# Shaping an antibody Fv against a mycobacterial STAS domain protein

Our target is a STAS domain-containing protein from Mycobacteriaceae: MSQNRPDEGDGDDVETSDPPEGWYVEHYSVGHLVVVAVNGEVDALTAPRLTTAIREARAAAPEAGLIVDLPRVEFLASAGVTALLATRNQVPPSTPFGVVAGGSARRSMSVLGLDSVIALYRTVDEALTDTADG

Our starting binder is an antibody Fv: VH: EVQLVESGGGLVQPGGSLRLSCAASGFDVEEYFIHWVRQAPGKGLEWVARILGLFGLIRYADSVKGRFTISADTSKNTAYLQMNSLRAEDTAVYYCSRSRWEKFRGFDVWGQGTLVTVSS VL: DIQMTQSPSSLSASVGDRVTITCRASQDIDDEVAWYQQKPGKAPKLLIYSASTLQSGVPSRFSGSRSGTDFTLTISSLQPEDFATYYCQQEYGAYFTFGQGTKVEIK

Here is the predicted structure of the unmutated complex.
Amino acid sequence: MSQNRPDEGDGDDVETSDPPEGWYVEHYSVGHLVVVAVNGEVDALTAPRLTTAIREARAAAPEAGLIVDLPRVEFLASAGVTALLATRNQVPPSTPFGVVAGGSARRSMSVLGLDSVIALYRTVDEALTDTADG
Amino acid sequence: EVQLVESGGGLVQPGGSLRLSCAASGFDVEEYFIHWVRQAPGKGLEWVARILGLFGLIRYADSVKGRFTISADTSKNTAYLQMNSLRAEDTAVYYCSRSRWEKFRGFDVWGQGTLVTVSS
Amino acid sequence: DIQMTQSPSSLSASVGDRVTITCRASQDIDDEVAWYQQKPGKAPKLLIYSASTLQSGVPSRFSGSRSGTDFTLTISSLQPEDFATYYCQQEYGAYFTFGQGTKVEIK
Repeated sequence: MSQNRPDEGDGDDVETSDPPEGWYVEHYSVGHLVVVAVNGEVDALTAPRLTTAIREARAAAPEAGLIVDLPRVEFLASAGVTALLATRNQVPPSTPFGVVAGGSARRSMSVLGLDSVIALYRTVDEALTDTADG
Repeated sequence: EVQLVESGGGLVQPGGSLRLSCAASGFDVEEYFIHWVRQAPGKGLEWVARILGLFGLIRYADSVKGRFTISADTSKNTAYLQMNSLRAEDTAVYYCSRSRWEKFRGFDVWGQGTLVTVSS
Repeated sequence: DIQMTQSPSSLSASVGDRVTITCRASQDIDDEVAWYQQKPGKAPKLLIYSASTLQSGVPSRFSGSRSGTDFTLTISSLQPEDFATYYCQQEYGAYFTFGQGTKVEIK
């Protein structure tokens, strides 16, 4: 007789850690930009999915500027900061890269100092206008 | 116990250089904002610079930009302020302090300060 | 650039008095204000953060409040050890701006 505290991977179907219900990421083009939009928070669970979506969006539109749209993020967790900084390092300096977020999230990112390396916008339209000539 | 200890202050001539150290104990220096705050004799507090080592995020006050460099060494659990092109108005007690980065709750730990005097 | 205008620059009070120090921010900064006490020859000590939250180990005679862009530090019953200079600080913007300080002298 054996007793185990079985983990959830005992060999049937693979148990996966799904993102929170209603969480998703998508990408689409708007003018000269590709927008990666997240519905939900960016944390250790969801940041890998954001990173994958960014890679896919850039592959689909390699000459486009990149916008990460975070409409539901109030505070950017450590995993989110890491994902954005890794993206900054991968995007050439000549390619526009910015984040669209609500006022609370933009302020948090500005105090953190992210605005010195990543542009912050209130709306996608603002980003379109700011990057149109560059 | 959580502590910060400054060192490296002294007398230096205008145009000279000095390196201040801020040794941390009881916490990992890279996981907090580490700030330098100075206070000229008889004057108020002036924020100078800060670093978040975890992400390499740095900011300077306009009064020191281009002359001062903040850094951190995780292997020594120490932050540094390299001060170049020093001027008489840089004469002050220099404090290091820390704050939380995920939610700012003031500068909760301060060192004792180290005096920098810039005089001919 | 966010400026913090502190008043008064100094005051004299007796032990037991209620003391009020005001700090005005040059723009809306939410409740992102901290208050510090500094005694001569010593480093500043955090008293209050987030405008009204008392730091651990700080006596309950200290309190903070906010009305719009006006922030107030109150000492409900001044003690001899409260003789010090007090600073407000904003934590909202990119530069952690301090007020110019208020020196509290005991009569």

The site is mainly helical. Target Ser78, Val81 and Leu85 meet heavy-chain Phe55, while target Val111, Leu112 and Leu114 lie against other heavy-chain loop residues. Target Arg107 faces the light chain.

Every structure and effect here is computed from a predicted interface, and none is measured. Residues are numbered sequentially along each chain, and each variant is compared with the template, our best design so far.

## 1. Heavy-chain R50M

We begin with heavy-chain R50M, which is predicted to impair binding. In the template, this CDR-H2 arginine hydrogen-bonds to the backbone of target Val111 and Leu112. Methionine cannot donate such bonds, a likely cause, though the variant's placement is too uncertain to read.

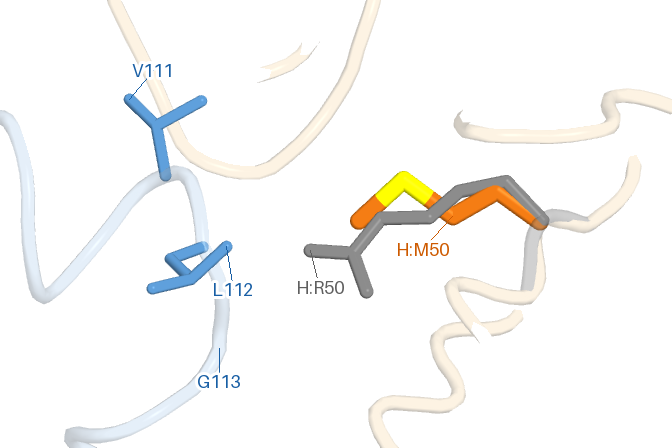
Heavy-chain R50M, overlaid on the template's pose near target Val111, Leu112 and Gly113, with the old side chain gray, the new one orange and the target blue. The close-ups each come from a single predicted structure, whose polar contacts are dashed; the text goes by what most predictions agree on, which may be fewer bonds.

## 2. Light-chain Y92I

With light-chain Y92I, in CDR-L3, computed binding goes down. Tyr92 rests against target Arg107, and an aromatic face may suit arginine better than a branched aliphatic group does. The variant has no reliable pose to confirm this.

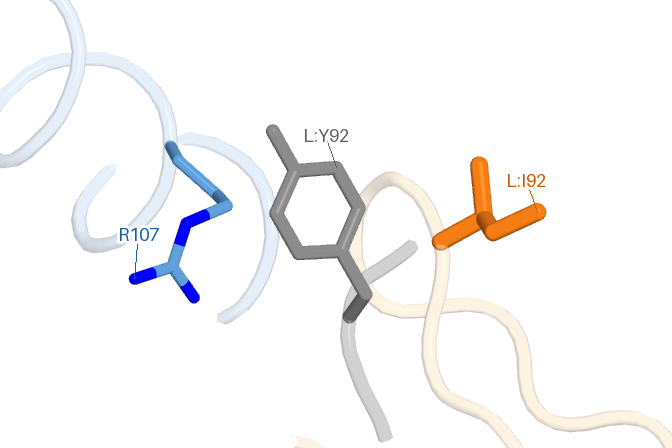
Light-chain Y92I, overlaid on the template's pose beside target Arg107.

## 3. Light-chain E91S

Next door, light-chain E91S is predicted to be harmless. Glu91 has no stable target contact, and serine only grazes target Val111. Elsewhere, heavy-chain Arg59 gains a hydrogen bond to the target Ser110 backbone, while heavy-chain Phe104 leaves Val111. With no net benefit, we keep the template.

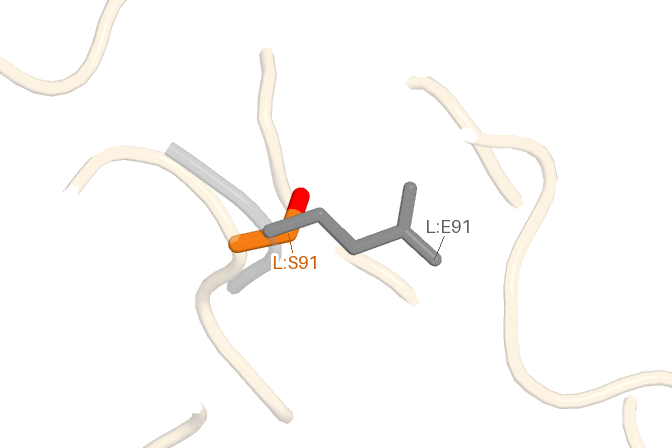
Light-chain E91S, with no target residue near enough to draw.

## 4. Heavy-chain R50L

The calculation disfavors heavy-chain R50L. Like methionine, leucine offers no side-chain donor to the backbone of target Val111 and Leu112, and again the pose is uncertain. Hydrophobic bulk seems a poor replacement for arginine here.

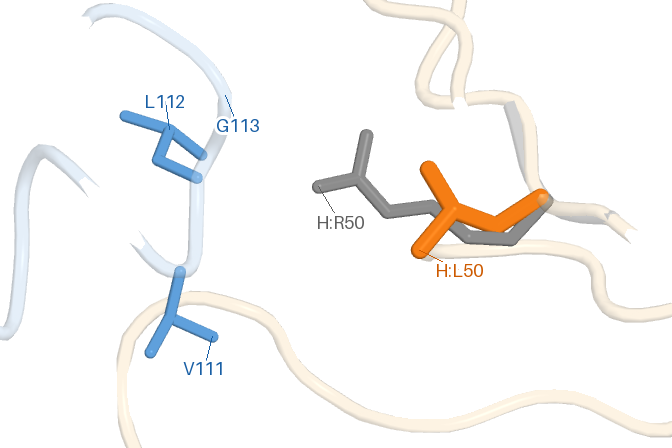
Heavy-chain R50L, overlaid on the template's pose near target Val111, Leu112 and Gly113.

## 5. Heavy-chain L57W

Heavy-chain L57W is predicted to be very harmful. Leu57, in CDR-H2, nestles against target Leu112 and Leu114. Tryptophan may be too large for that spot, but the variant finds no dependable binding position to inspect.

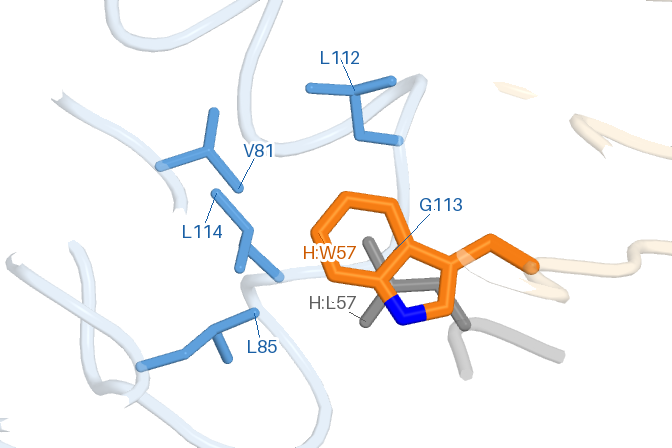
Heavy-chain L57W among target Val81, Leu85, Leu112, Gly113 and Leu114.

## 6. Light-chain E32A

Light-chain E32A, in CDR-L1, is predicted to improve binding, and becomes our template. Glu32 lies against target Arg107 and forms a salt bridge with it, whereas alanine hardly reaches it. Why would that help?

Neighboring light-chain Asp31 takes over the salt bridge. Meanwhile, heavy-chain Arg59 trades its salt bridge with target Asp115 for hydrogen bonds to target Ser116 and the Gly113 backbone. Perhaps removing the glutamate lets the interface settle better while Arg107 keeps an acidic partner.

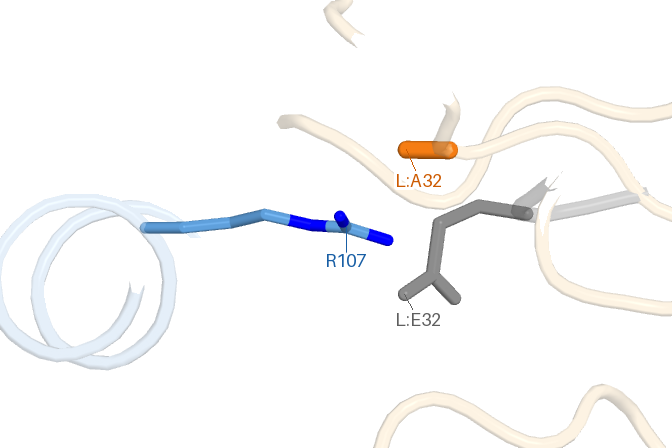
Light-chain E32A beside target Arg107.

## 7. Heavy-chain F33L

Computed binding goes up with heavy-chain F33L, in CDR-H1, so we carry it forward. Phenylalanine presses on target Val111 and Leu112, while leucine only brushes them. However, heavy-chain Arg50 and Leu52 now pack against Leu112, and the heavy-chain Trp101 backbone hydrogen-bonds to target Ser108. The smaller side chain plausibly lets its neighbors move closer.

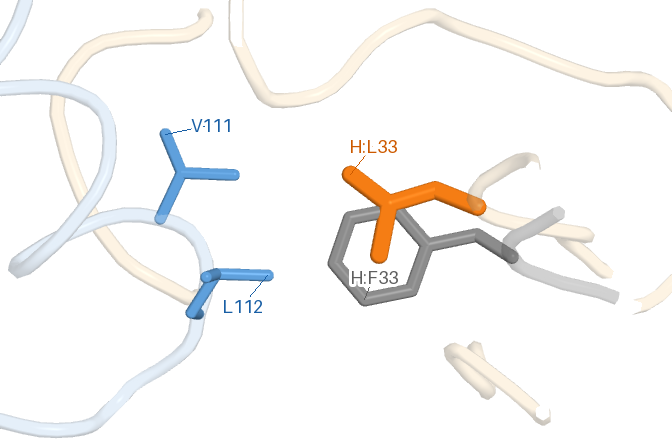
Heavy-chain F33L near target Val111 and Leu112.

## 8. Heavy-chain E102G and R105G

Together, heavy-chain E102G and R105G are strongly disfavored by the calculation. Glu102 leans on target Phe75, whereas glycine only skims Phe75 and Ser108. Position 105 makes no consistent contact either way. The added glycines may loosen CDR-H3, but we cannot separate their effects.

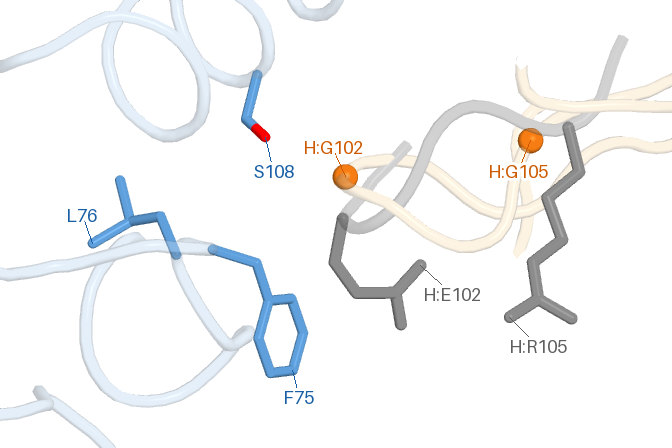
Heavy-chain E102G and R105G with target Phe75, Leu76 and Ser108.

## 9. Heavy-chain F55E

Heavy-chain F55E, in CDR-H2, is predicted to be harmful. The phenylalanine now covers target Ser78, Val81, Thr82 and Leu85. Glutamate retains Thr82 and Leu85 and hydrogen-bonds to Thr82, but leaves Ser78 and Val81.

Heavy-chain Leu54 picks up Ser78, and heavy-chain Trp101 bonds to the target Leu76 backbone. These gains apparently cannot offset placing a charge on a largely nonpolar patch.

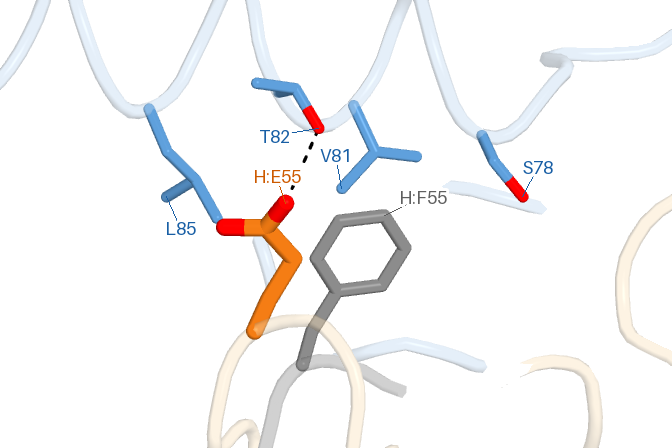
Heavy-chain F55E against target Ser78, Val81, Thr82 and Leu85.

## 10. Heavy-chain R50E

Reversing a charge with heavy-chain R50E lowers computed binding. Arginine's backbone hydrogen bonds and its packing on target Leu112 give way to faint contact with Val111, Leu112 and Gly113. The surroundings shift too: heavy-chain Arg59 returns to target Asp115, and heavy-chain Phe55 loses target Thr82. Methionine, leucine and glutamate all lack arginine's donors, which suggests that the target's backbone carbonyls need them.

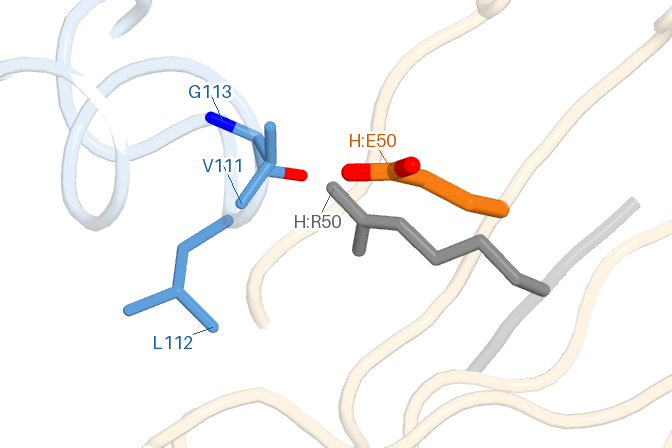
Heavy-chain R50E near target Val111, Leu112 and Gly113.

## 11. Heavy-chain F104L and light-chain G93S

Heavy-chain F104L with light-chain G93S is predicted to be helpful, and both enter the template. In CDR-H3, leucine keeps phenylalanine's packing against target Arg107 and Val111 but gives up Ser108. In CDR-L3, serine just grazes target Ser110 and Val111, as glycine does. The contacts don't explain the gain, and neither substitution can claim it alone.

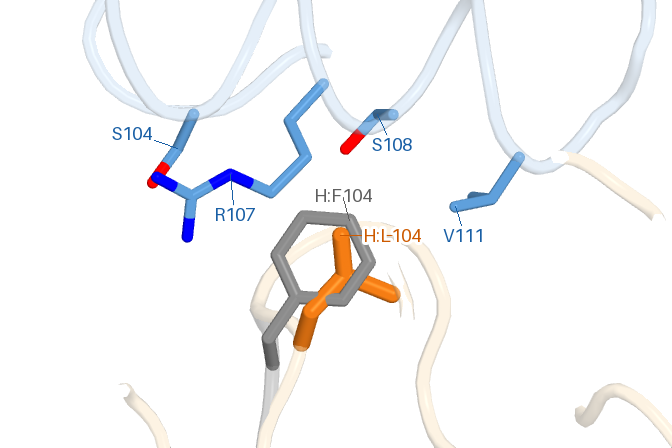
Heavy-chain F104L with target Ser104, Arg107, Ser108 and Val111.

## 12. Light-chain E91D

Light-chain E91D leaves computed binding essentially unchanged. Glutamate only brushes target Val111, while aspartate forms a salt bridge with target Arg107 and a hydrogen bond to it through its own backbone. Arg107 already has light-chain Asp31, so another acid may add little. We keep Glu91.

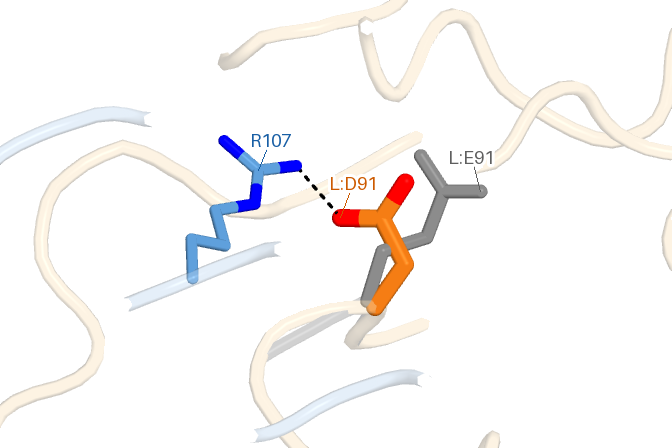
Light-chain E91D beside target Arg107, with the old binder overlaid on the new pose.

## 13. Heavy-chain L57W

On the current template, heavy-chain L57W is predicted to impair binding severely. This time we can read the pose. Tryptophan keeps leucine's contacts with target Leu112 and Leu114 and extends to Val81 and Leu85. But heavy-chain Leu52 loses Leu112, and heavy-chain Phe55 loses target Thr82. The large ring probably crowds its neighbors, consistent with its earlier result.

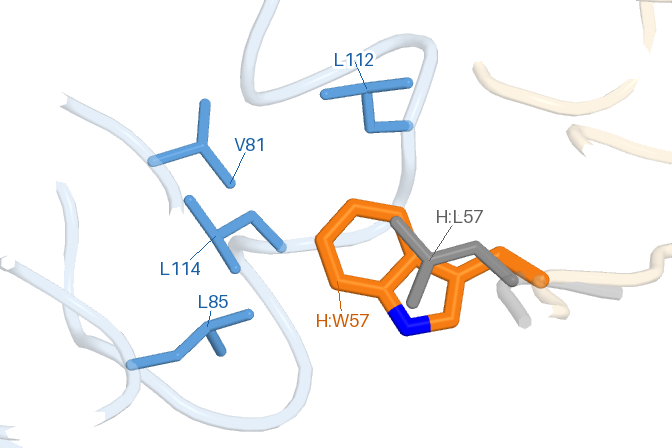
Heavy-chain L57W among target Val81, Leu85, Leu112 and Leu114.

## 14. Heavy-chain L54F

The calculation is indifferent to heavy-chain L54F. Leucine skims target Ser78, and phenylalanine skims Thr82 instead. This CDR-H2 position seems too peripheral for a larger side chain to matter, and the template stands.

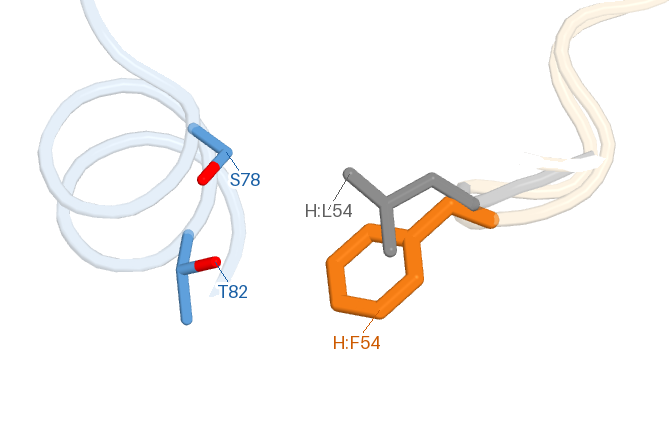
Heavy-chain L54F near target Ser78 and Thr82.

## 15. Heavy-chain F55T

With heavy-chain F55T, computed binding falls sharply. Threonine holds only target Leu85, letting go of Ser78, Val81 and Thr82, although heavy-chain Leu57 now also reaches Leu85. A short polar side chain apparently cannot cover this helix face.

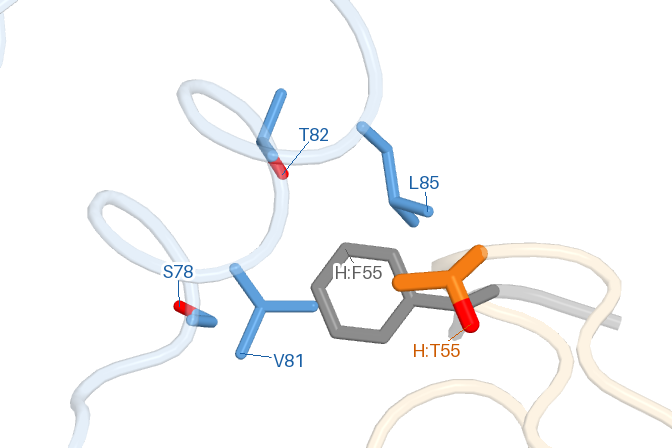
Heavy-chain F55T against target Ser78, Val81, Thr82 and Leu85.

## 16. Heavy-chain F55L and light-chain A32I

The pairing of heavy-chain F55L and light-chain A32I is predicted to be harmless, though no improvement, so we adopt neither. Leucine keeps target Ser78 and Val81 while losing Thr82 and Leu85. Isoleucine packs against target Arg107, which alanine hardly meets. Retaining Val81, unlike glutamate or threonine, may make leucine tolerable, or one substitution may mask the other.

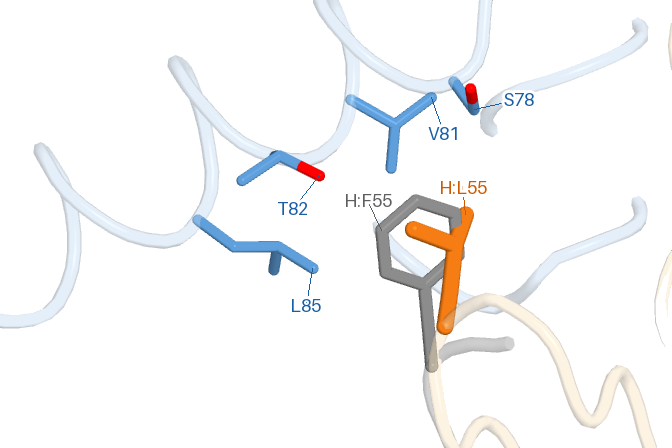
Heavy-chain F55L with target Ser78, Val81, Thr82 and Leu85.

## 17. Heavy-chain L52V

Heavy-chain L52V, in CDR-H2, is predicted to be neutral. Valine rests on target Leu112 as leucine does, although heavy-chain Phe55 slips off target Thr82. Either aliphatic side chain seems adequate, and we keep leucine.

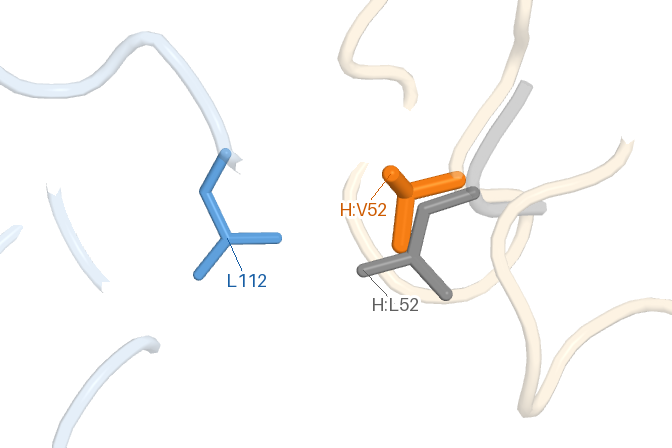
Heavy-chain L52V beside target Leu112.

## What this target wants

Our best design is variant 11, carrying heavy-chain F33L and F104L with light-chain E32A and G93S: VH: EVQLVESGGGLVQPGGSLRLSCAASGFDVEEYLIHWVRQAPGKGLEWVARILGLFGLIRYADSVKGRFTISADTSKNTAYLQMNSLRAEDTAVYYCSRSRWEKLRGFDVWGQGTLVTVSS VL: DIQMTQSPSSLSASVGDRVTITCRASQDIDDAVAWYQQKPGKAPKLLIYSASTLQSGVPSRFSGSRSGTDFTLTISSLQPEDFATYYCQQEYSAYFTFGQGTKVEIK

Its predicted binding is far better than the starting design's, and its modelled interface is moderately confident.

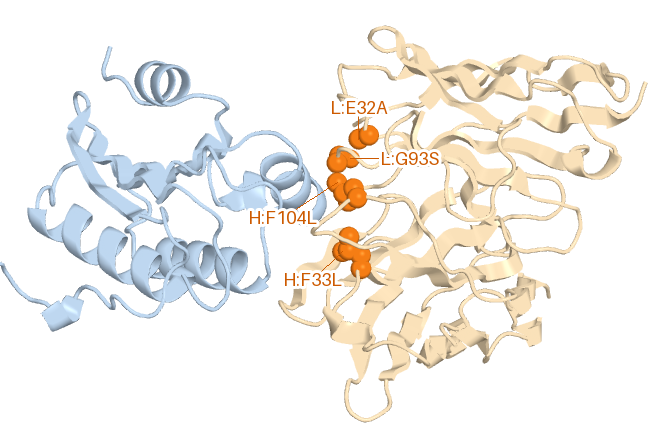
The final complex, with the target pale blue, the binder pale orange and side chains that differ from the start as orange spheres.

The predictions favor a closely fitted hydrophobic core supported by specific polar contacts. On the heavy chain, they favor Arg50 bonding to the backbone of target Val111 and Leu112, and a large nonpolar residue such as Phe55 over target Ser78 through Leu85. Medium aliphatic side chains suit heavy-chain positions 33, 52 and 57, around target Leu112. In CDR-H3, Trp101 and Leu104 complete the modelled core, though neither is tested alone.

On the light chain, the predictions favor aromatic Tyr92 over isoleucine, and alanine over glutamate at 32, with Asp31 pairing with target Arg107. Light-chain 91 and heavy-chain 54 tolerate the changes tried.

The calculation argues against losing the donors at heavy-chain 50, placing a charged or small polar residue at 55, putting tryptophan at 57, or introducing glycine at both 102 and 105. Here, extra contacts at one position can come with a worse prediction, so we judge each side chain by what its neighbors gain or lose as well.